# A nanobody against a Motilimonas 3-hydroxyacyl-ACP dehydratase

The surface covered by this nanobody comprises the end of a helix, the loop that follows it and a neighbouring strand. It offers hydrophobic side chains, exposed backbone groups and a few charges. The target is a 3-hydroxyacyl-ACP dehydratase from an unclassified Motilimonas, or possibly one domain of it.

Target sequence: MTDYPELIHTKIINEHQAELSLTMPTSLRYFDGHFAASPILPGVAQIEFVMFYGRTVLLLDRTFAGMEVIKFQQLIKPDTQIQLDLKFDPSKSKLYFCYHSDQGLHASGRILLS

Starting nanobody: DVQLVESGGGVVQPGGSLRLSCVASGYSISLLATGWYRQAPGKEREKVAHITTDGETVYADSAKGRFTISRDESKNTVYLQMNSLRPEDTAAYYCRAVSVSSGVSYWGQGTLVTVSS

Backbone model:
């Protein structure tokens, strides 16, 4: 079992913005028990990964303080190749995110940081 | 446990150069996203530059064109080459590492840089 996606490629746009190419391996612990024959990535895991990559790719040193405008449009299944776009607004202390693939938008929103 | 030790700070005149070093132990820097932060008296700590595990470099606007972040995996060391130093670069400089496996953050003790004539 692994705790995080496989990071295939990172594209740094500027000090606040990155585009990440990810795969969601079948060994990802969030698929265990959710759901047996049809594993689906939970929304909470999607948010946790945004925070994780904000720390590891953008080196944000801020604490989760809330979230807003969260939309989940399409499921993320094991072995899906997913793009995660991150943009931090330092003046508002908000981390914007968008998960998307060849099949379109999967999820989007913004995380309030303090 | 990861430990970070900075060195290379000192007093330098305007226009001068310094090279900061940050030696990591307890973990390979190939598995750490690493960066340099600074805190001037009376100001909040700010990021100056960082380098991802893939080697992508990122700079704050105040550092672009004057500072270069790099690393040497064989020495488990991250560097900040600071050129064309100005009095406003005077600060305590801190090394930070973030584990790409756990997301846990580690900080060095800091090294003081003073730019004055």
């Amino acid at each position: 079992m692994t705790d995080y996606p496989e990071l295939i490629h990172t594209k740094i746009i500027n000090e606040h913005q990155a585009e990440l190419s990810l795969t969601m391996p079948t060994s990802l612990r969030y698929f265990d028990g959710h759901f047996a024959a049809s594993p689906i990535l939970p929304g909470v895991a999607q948010i946790e990964f945004v925070m994780f990559y904000g720390r590891t790719v953008l080196l944000l040193d801020r604490t989760f303080a809330g979230m807003e405008v969260i939309k989940f449009q399409q499921l993320i299944k094991p072995d899906t190749q997913i793009q995660l776009d991150l943009k931090f607004d330092p003046s508002k202390s908000k981390l914007y995110f968008c998960y998307h693939s060849d099949q379109g938008l999967h999820a989007s929103g913004r995380i309030l940081l303090s | 446990d990861v430990q970070l030790v900075e060195s290379g700070g000192g007093v330098v005149q305007p226009g001068g150069s310094l090279r900061l070093s940050c030696v990591a132990s307890g973990y390979s820097i190939s598995l750490l996203a690493t960066g340099w932060y600074r805190q001037a008296p009376g100001k909040e700590r700010e990021k100056v530059a960082h380098i991802t595990t893939d080697g992508e470099t990122v700079y704050a606007d105040s550092a672009k064109g004057r500072f270069t972040i790099s690393r040497d995996e064989s020495k488990n060391t991250v560097y900040l080459q600071m050129n064309s130093l100005r009095p406003e670069d005077t600060a305590a400089y801190y090394c930070r590492a973030v584990s790409v496996s756990s997301g846990v953050s580690y900080w060095g003790q800091g090294t003081l840089v003073t730019v004055s004539s």

Numbering runs sequentially along each chain and follows no antibody convention. On the target, the helix supplies Phe52 and Arg55 through Leu58, the loop Leu59 through Asp61, and the strand Thr10 through Asn14, with Glu15 just beyond. The binder's CDR3 lies against the helix and loop, its CDR2 reaches the strand, and its framework residues Tyr37 and Lys47 hydrogen-bond to the backbone of target Leu59 and Leu58, respectively.

All structures and effects described here come from computation, not from experiment. Each candidate carries one substitution in the binder and is compared with the current lead, initially the starting nanobody.

1. Gly103Glu, in CDR3, is predicted to weaken binding. The glycine's backbone hydrogen bond to target Arg55 gives way to a salt bridge with the same residue. Binder Ala33, Thr52 and Asp54 gain contacts, while Val98 loses its packing on target Thr56. The scattered changes suggest a shift in pose for which the new ion pair does not compensate.

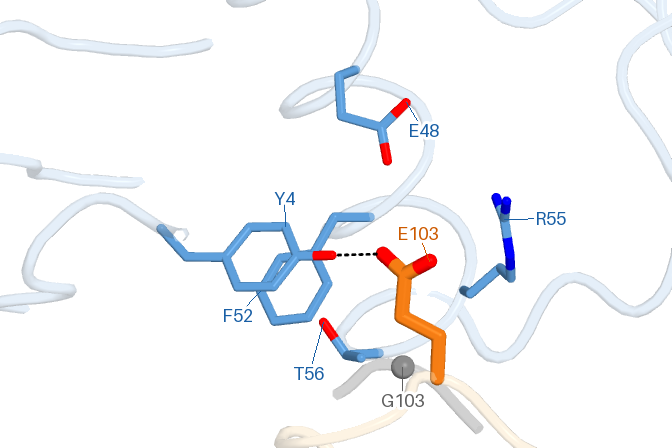
Gly103Glu near target Phe52, Arg55 and Thr56, with the old residue in gray, the new one in orange and the target in blue. Here and below, any dashes link polar atoms that lie close in one sampled model; a bond that most other predictions lack is treated as absent in the text.

2. Val98Trp, also in CDR3, is predicted to be strongly deleterious. The valine rests against target Arg55 and Thr56, whereas the tryptophan variant cannot be placed on the target with confidence. The indole is probably too large for the space beside the helix.

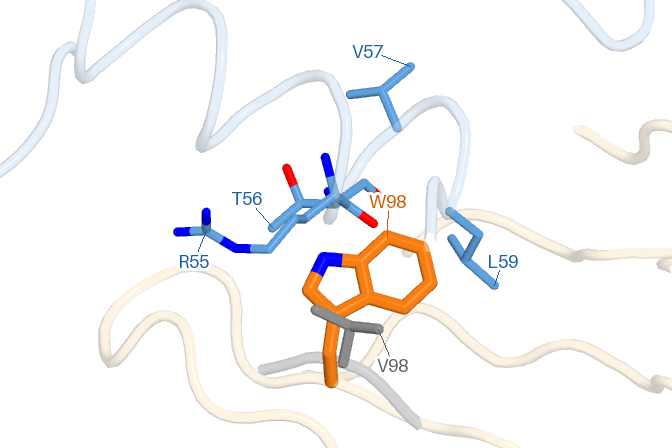
Val98Trp overlaid on the lead's pose, with target Arg55, Thr56, Val57 and Leu59.

3. Gly103Ala is predicted to strengthen binding. In place of the backbone hydrogen bond to target Arg55, the alanine packs against both Phe52 and Arg55, although binder Val98 gives up its own contact with that arginine. A methyl group appears sufficient to fill a small nonpolar space, and it may also steady the loop. This candidate becomes the current lead.

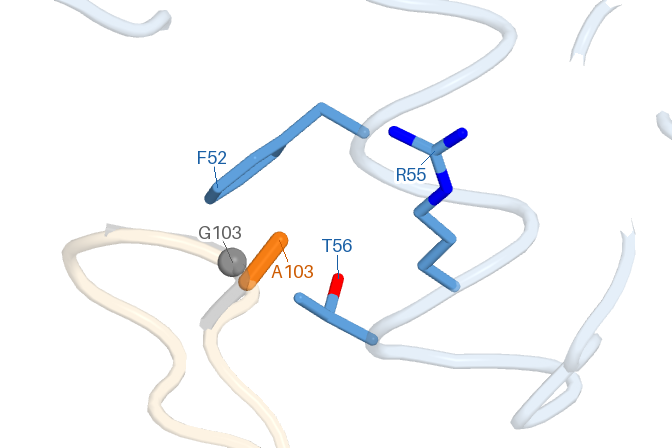
Gly103Ala with target Phe52, Arg55 and Thr56.

4. Val98Ser underperforms badly in silico. The valine in the current lead packs on target Thr56, and with serine no reliable pose emerges. Since a small polar residue and a large aromatic one both fare poorly, the position seems to need a hydrophobic group of about valine's size.

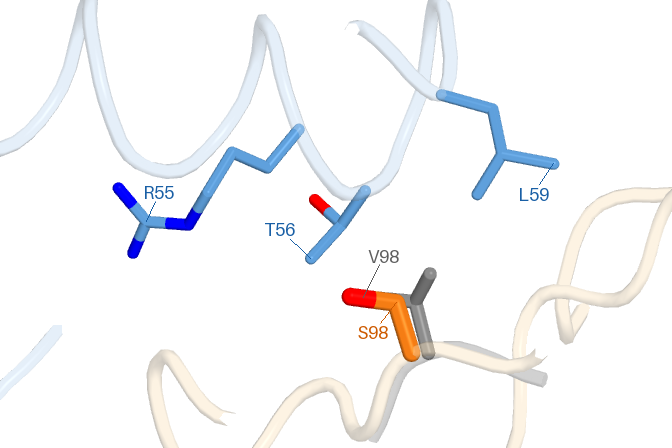
Val98Ser with target Arg55, Thr56 and Leu59.

5. Thr34Asp, in CDR1, is predicted to bind worse. Both residues only graze target Leu59, so the contacts do not explain the loss. One possibility is that a charge here disturbs the nanobody's own packing.

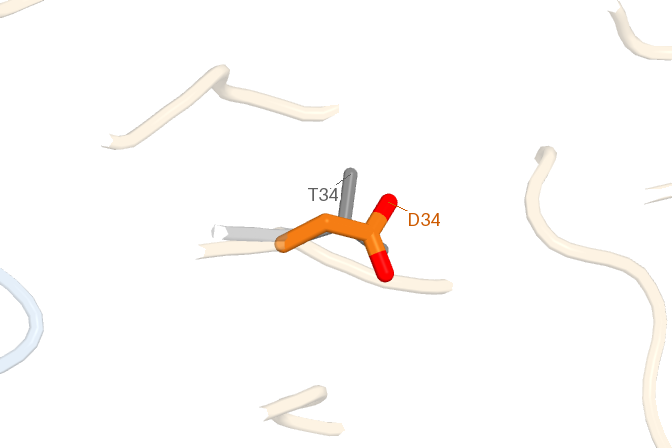
Thr34Asp, with no target residue near enough to be drawn.

6. Ser102Gly, in CDR3, is predicted to weaken binding greatly. The serine has only marginal contact with target Phe52, yet the glycine variant has no well-defined placement. So little direct contact is at stake that the cause may be added flexibility in the loop carrying Val98 and Ala103.

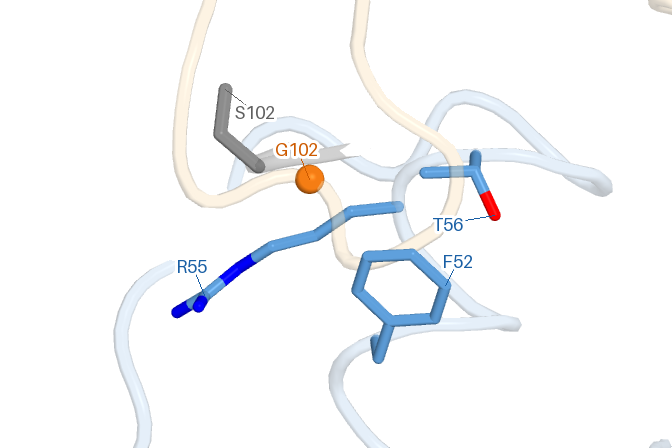
Ser102Gly superimposed on the lead's pose, beside target Phe52, Arg55 and Thr56.

7. For Val58Arg, in CDR2, the prediction is much worse binding. The valine lies on target Ile12 and Glu15. Arginine could in principle pair with that glutamate, but no dependable complex is obtained. A long, charged side chain is presumably a poor replacement for compact packing against the isoleucine.

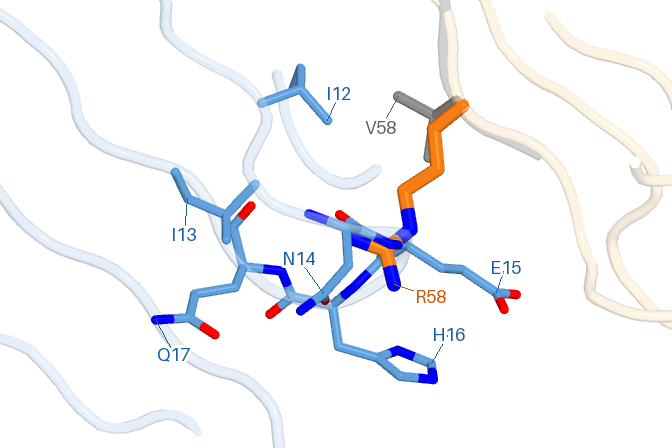
Val58Arg laid onto the lead's pose, with target Ile12 through Gln17.

8. Ser102Trp is predicted to be highly deleterious. Despite its size, the tryptophan merely brushes target Phe52, as the serine does, and the only gain is a distant contact between binder Glu56 and target Thr10. The contacts leave the loss unexplained, though a bulky ring might distort CDR3.

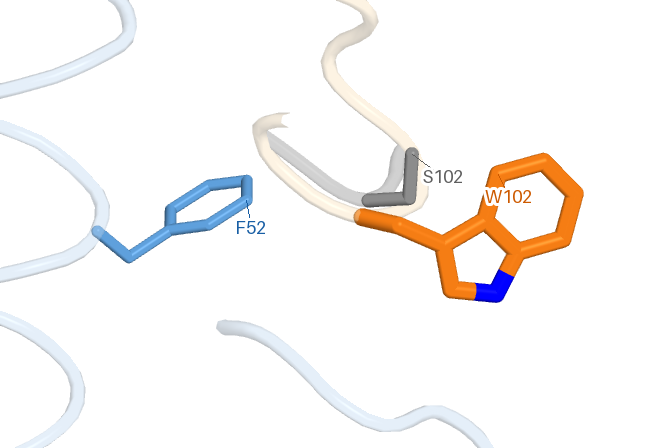
Ser102Trp beside target Phe52.

9. Val100Trp, in CDR3, underperforms by a wide margin in silico. The valine is only just in contact with target Phe52 and Thr56, whereas the tryptophan packs on Leu7, Tyr53, Thr56 and Val57. A backbone hydrogen bond also appears between binder Asp61 and target Glu15. More contact need not mean a better fit: accommodating the ring may strain the loop or tilt the binder.

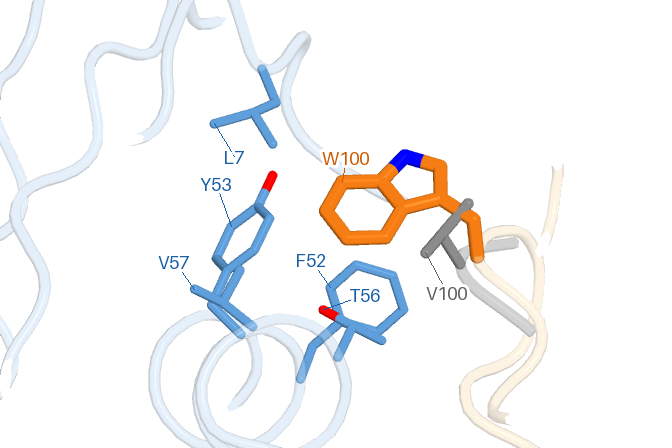
Val100Trp among target Leu7, Phe52, Tyr53, Thr56 and Val57.

10. Arg96Lys, at the base of CDR3, is predicted to weaken binding. The arginine forms a salt bridge with target Asp61, packs against it and hydrogen-bonds to the backbone of Leu59. Lysine keeps only the salt bridge. Charge alone is apparently insufficient, and the broad guanidinium group probably matters for its wider contact with the target loop.

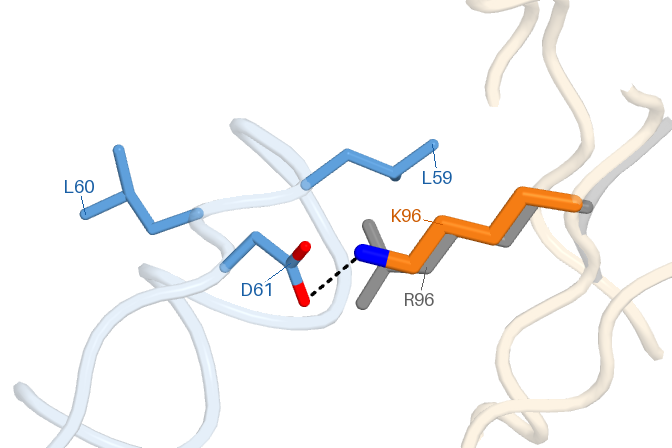
Arg96Lys with target Leu59, Leu60 and Asp61.

11. Val100Ile is predicted to be neutral. Isoleucine skims target Phe52 and Thr56 just as valine does. This peripheral position seems to accept one extra carbon without profiting from it, and the current lead keeps valine.

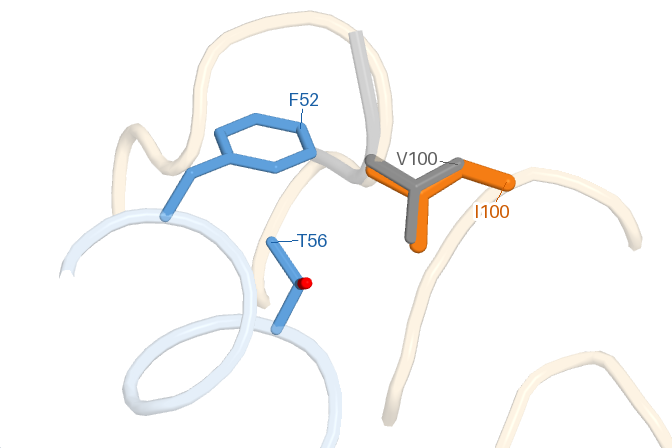
Val100Ile beside target Phe52 and Thr56.

12. With His50Ala, in CDR2, the nanobody is predicted to bind worse. The histidine hydrogen-bonds to the backbone of target Val57 and packs on Leu58 and Leu59, while alanine retains only a faint contact with Leu59. Binder Thr52, Val58 and Val98 pick up contacts with target Ile12, Asn14 and Leu59, respectively. These apparently cannot replace a ring that serves both polar and nonpolar partners at the end of the helix.

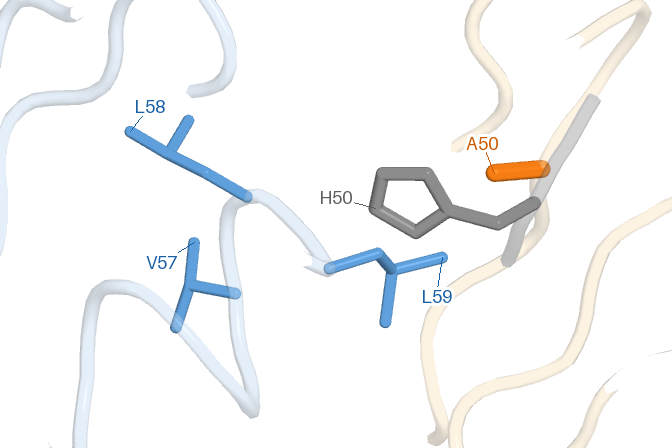
His50Ala with target Val57, Leu58 and Leu59.

13. Val58Lys is predicted to weaken binding severely. As with arginine, the valine's packing on target Ile12 and Glu15 gives way to an uncertain pose. The agreement between the two basic residues suggests that the nearby glutamate is not enough to make a long cation fit.

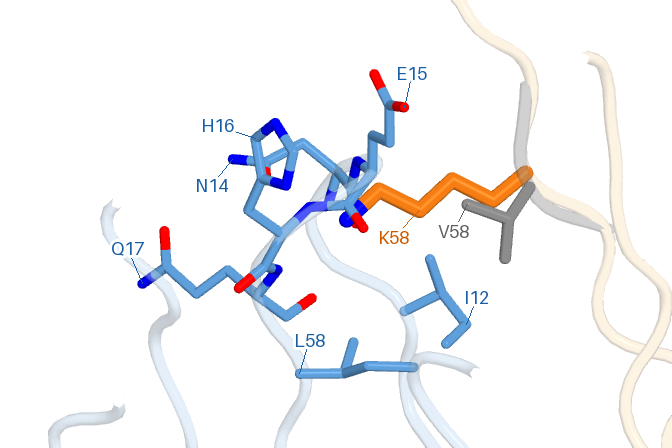
Val58Lys overlaid on the lead's pose, with target Ile12, Asn14, Glu15 and Leu58.

14. Glu56Gln, in CDR2, outperforms the current lead in silico. The glutamate only packs on target Ile12. Glutamine preserves that contact and adds hydrogen bonds to the backbone of Thr10 and Ile12. The likely reason is that an amide, unlike a carboxylate, can donate to backbone carbonyls as well as accept from NH groups, which suits an exposed strand. The current lead is now Gly103Ala/Glu56Gln.

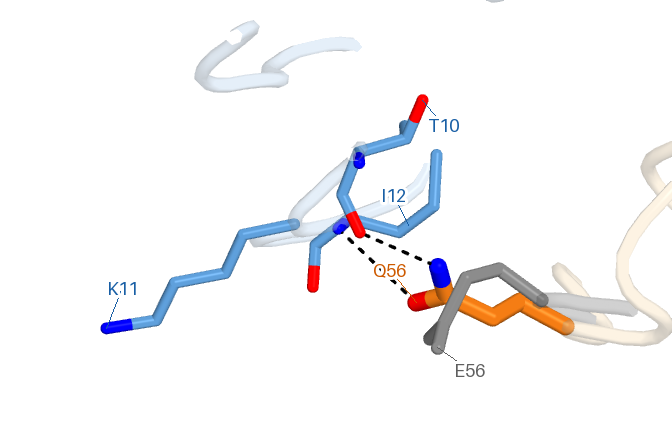
Glu56Gln alongside target Thr10, Lys11 and Ile12.

15. Ser102Thr leaves predicted binding essentially unchanged. Serine lightly touches target Tyr4 and Phe52, and threonine only Phe52. Set beside the glycine and tryptophan results, this suggests that a small side chain preserves the shape of CDR3. Serine is retained.

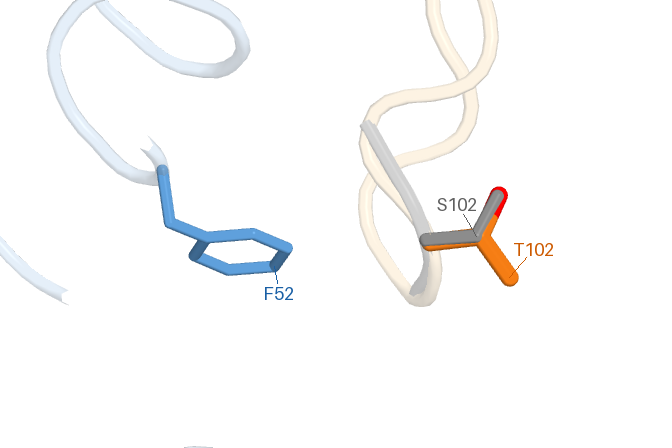
Ser102Thr beside target Phe52.

16. Ala103Thr is predicted to bind far worse. Threonine still packs on target Phe52 and Arg55, but contact with target Thr56 passes from binder Val98 to Val100, and the salt bridge from binder Arg45 to target Asp61 is lost. The branched side chain probably nudges the binder out of position. As glutamate also underperforms here, the site seems to suit little more than a methyl group.

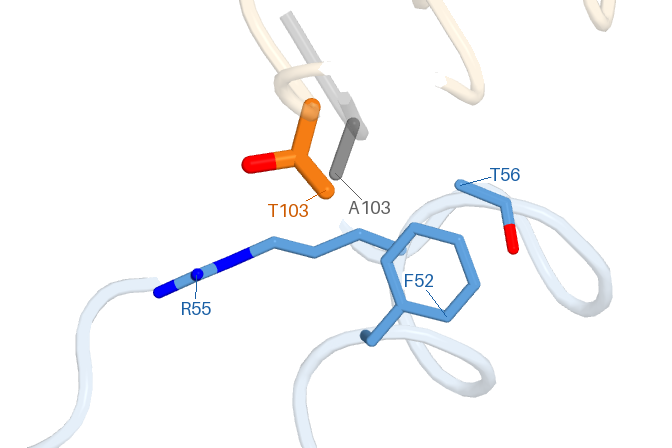
Ala103Thr with target Phe52, Arg55 and Thr56.

17. Thr52Ile, in CDR2, is predicted to be beneficial. Threonine packs on target Ile12 alone, while isoleucine reaches Thr10, Ile12 and Val57. It keeps the β-branched shape but replaces the hydroxyl with an ethyl group, which plausibly fills the nonpolar space between strand and helix. The substitution joins the current lead, giving Gly103Ala/Glu56Gln/Thr52Ile.

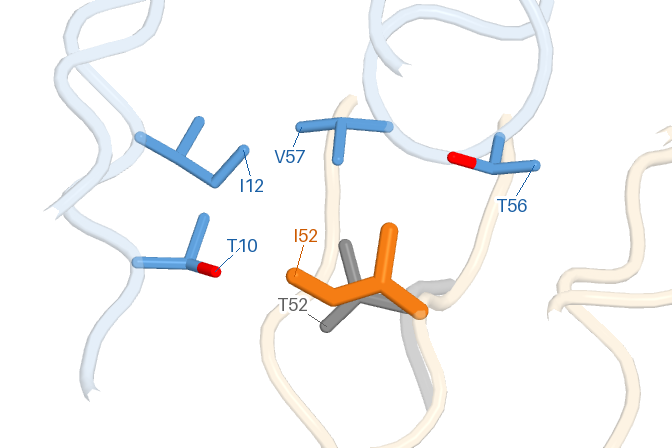
Thr52Ile with target Thr10, Ile12, Thr56 and Val57.

18. Val58Asn underperforms in silico. Asparagine maintains the packing on target Ile12 and Glu15 and adds hydrogen bonds to the backbone of Asn14 and Glu15, so the contacts alone do not account for the decline. The new bonds may fail to repay the cost of stripping water from an amide and placing it against isoleucine. Valine remains preferable to every polar replacement tried.

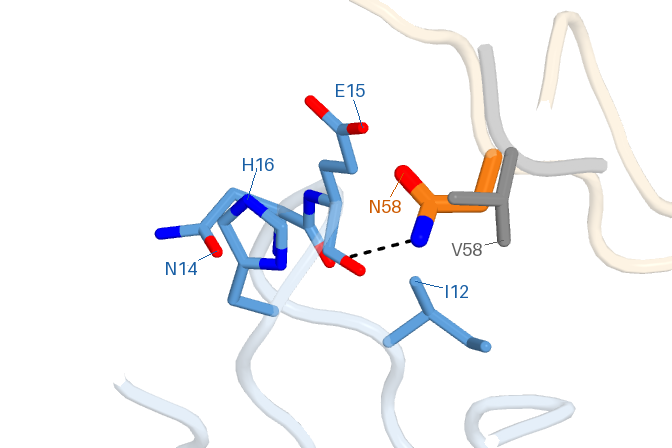
Val58Asn with target Ile12, Asn14, Glu15 and His16.

19. Arg96Phe is predicted to bind about as well as the current lead. The salt bridge to target Asp61 and the hydrogen bond to the Leu59 backbone disappear, and the ring packs on Leu59, Leu60 and Asp61 instead. Binder Tyr37 gains packing and hydrogen bonds with target Asp61, while Ala33 loses contact with Leu59 and Gln56 loses its hydrogen bond to Ile12. The exchanges appear to balance. Together with the lysine result, this implies that covering the loop counts for more than charge alone. Arginine is retained.

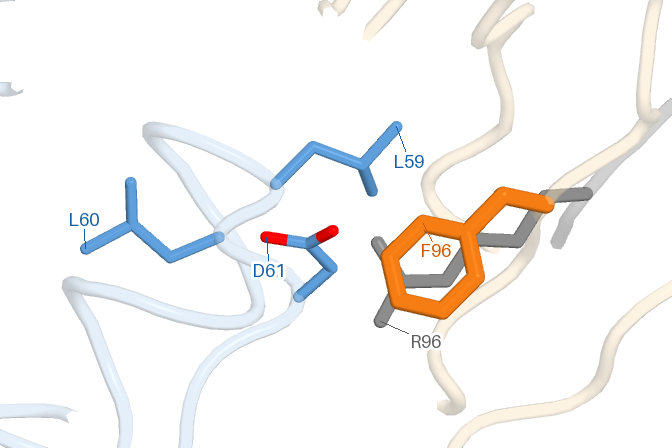
Arg96Phe with target Leu59, Leu60 and Asp61.

The best design overall is candidate 17, Thr52Ile/Glu56Gln/Gly103Ala. It is predicted to bind far better than the starting nanobody, and its interface is modelled with confidence.

Final nanobody: DVQLVESGGGVVQPGGSLRLSCVASGYSISLLATGWYRQAPGKEREKVAHIITDGQTVYADSAKGRFTISRDESKNTVYLQMNSLRPEDTAAYYCRAVSVSSAVSYWGQGTLVTVSS

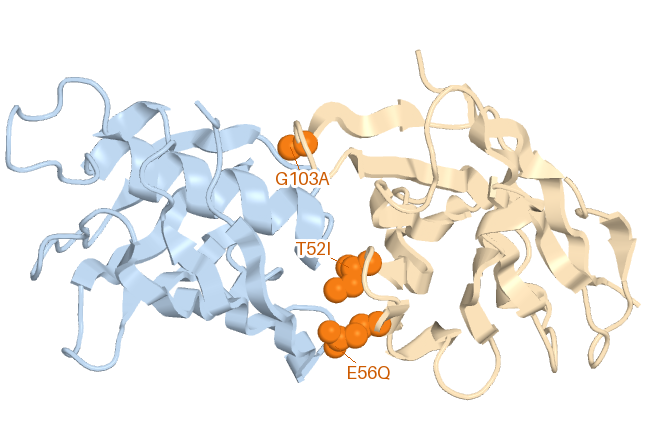
The final complex, with the target in pale blue, the binder in pale orange and the side chains that differ from the start as orange spheres.

The predictions favor a binder that meets this target with closely sized side chains and hydrogen bonds to its exposed backbone. Along the strand, they favor an amide at binder position 56 for the backbone of target Thr10 and Ile12, an isoleucine at 52 spanning Ile12 and Val57, and a compact hydrophobic valine at 58. Against the helix, the preferred binder residues are Val98 on target Thr56 and Ala103 on target Phe52 and Arg55.

Where the helix runs into the loop, binder His50 supplies both a backbone hydrogen bond and packing, and position 96 calls for a broad, flat group, either arginine or phenylalanine. Binder Tyr37 and Lys47 keep their hydrogen bonds to the target backbone, although neither is varied here. At the periphery, valine or isoleucine serves at binder position 100, and serine or threonine at 102.

The predictions disfavor tryptophan at binder positions 98, 100 and 102, serine at 98, alanine at 50, lysine at 96, glycine at 102 and aspartate at 34. They also argue against polar or basic residues at 58 and against threonine or glutamate at 103. On this surface, an added salt bridge or a larger contact area is no guarantee of stronger predicted binding, and the gains come from small changes in shape or hydrogen-bonding ability.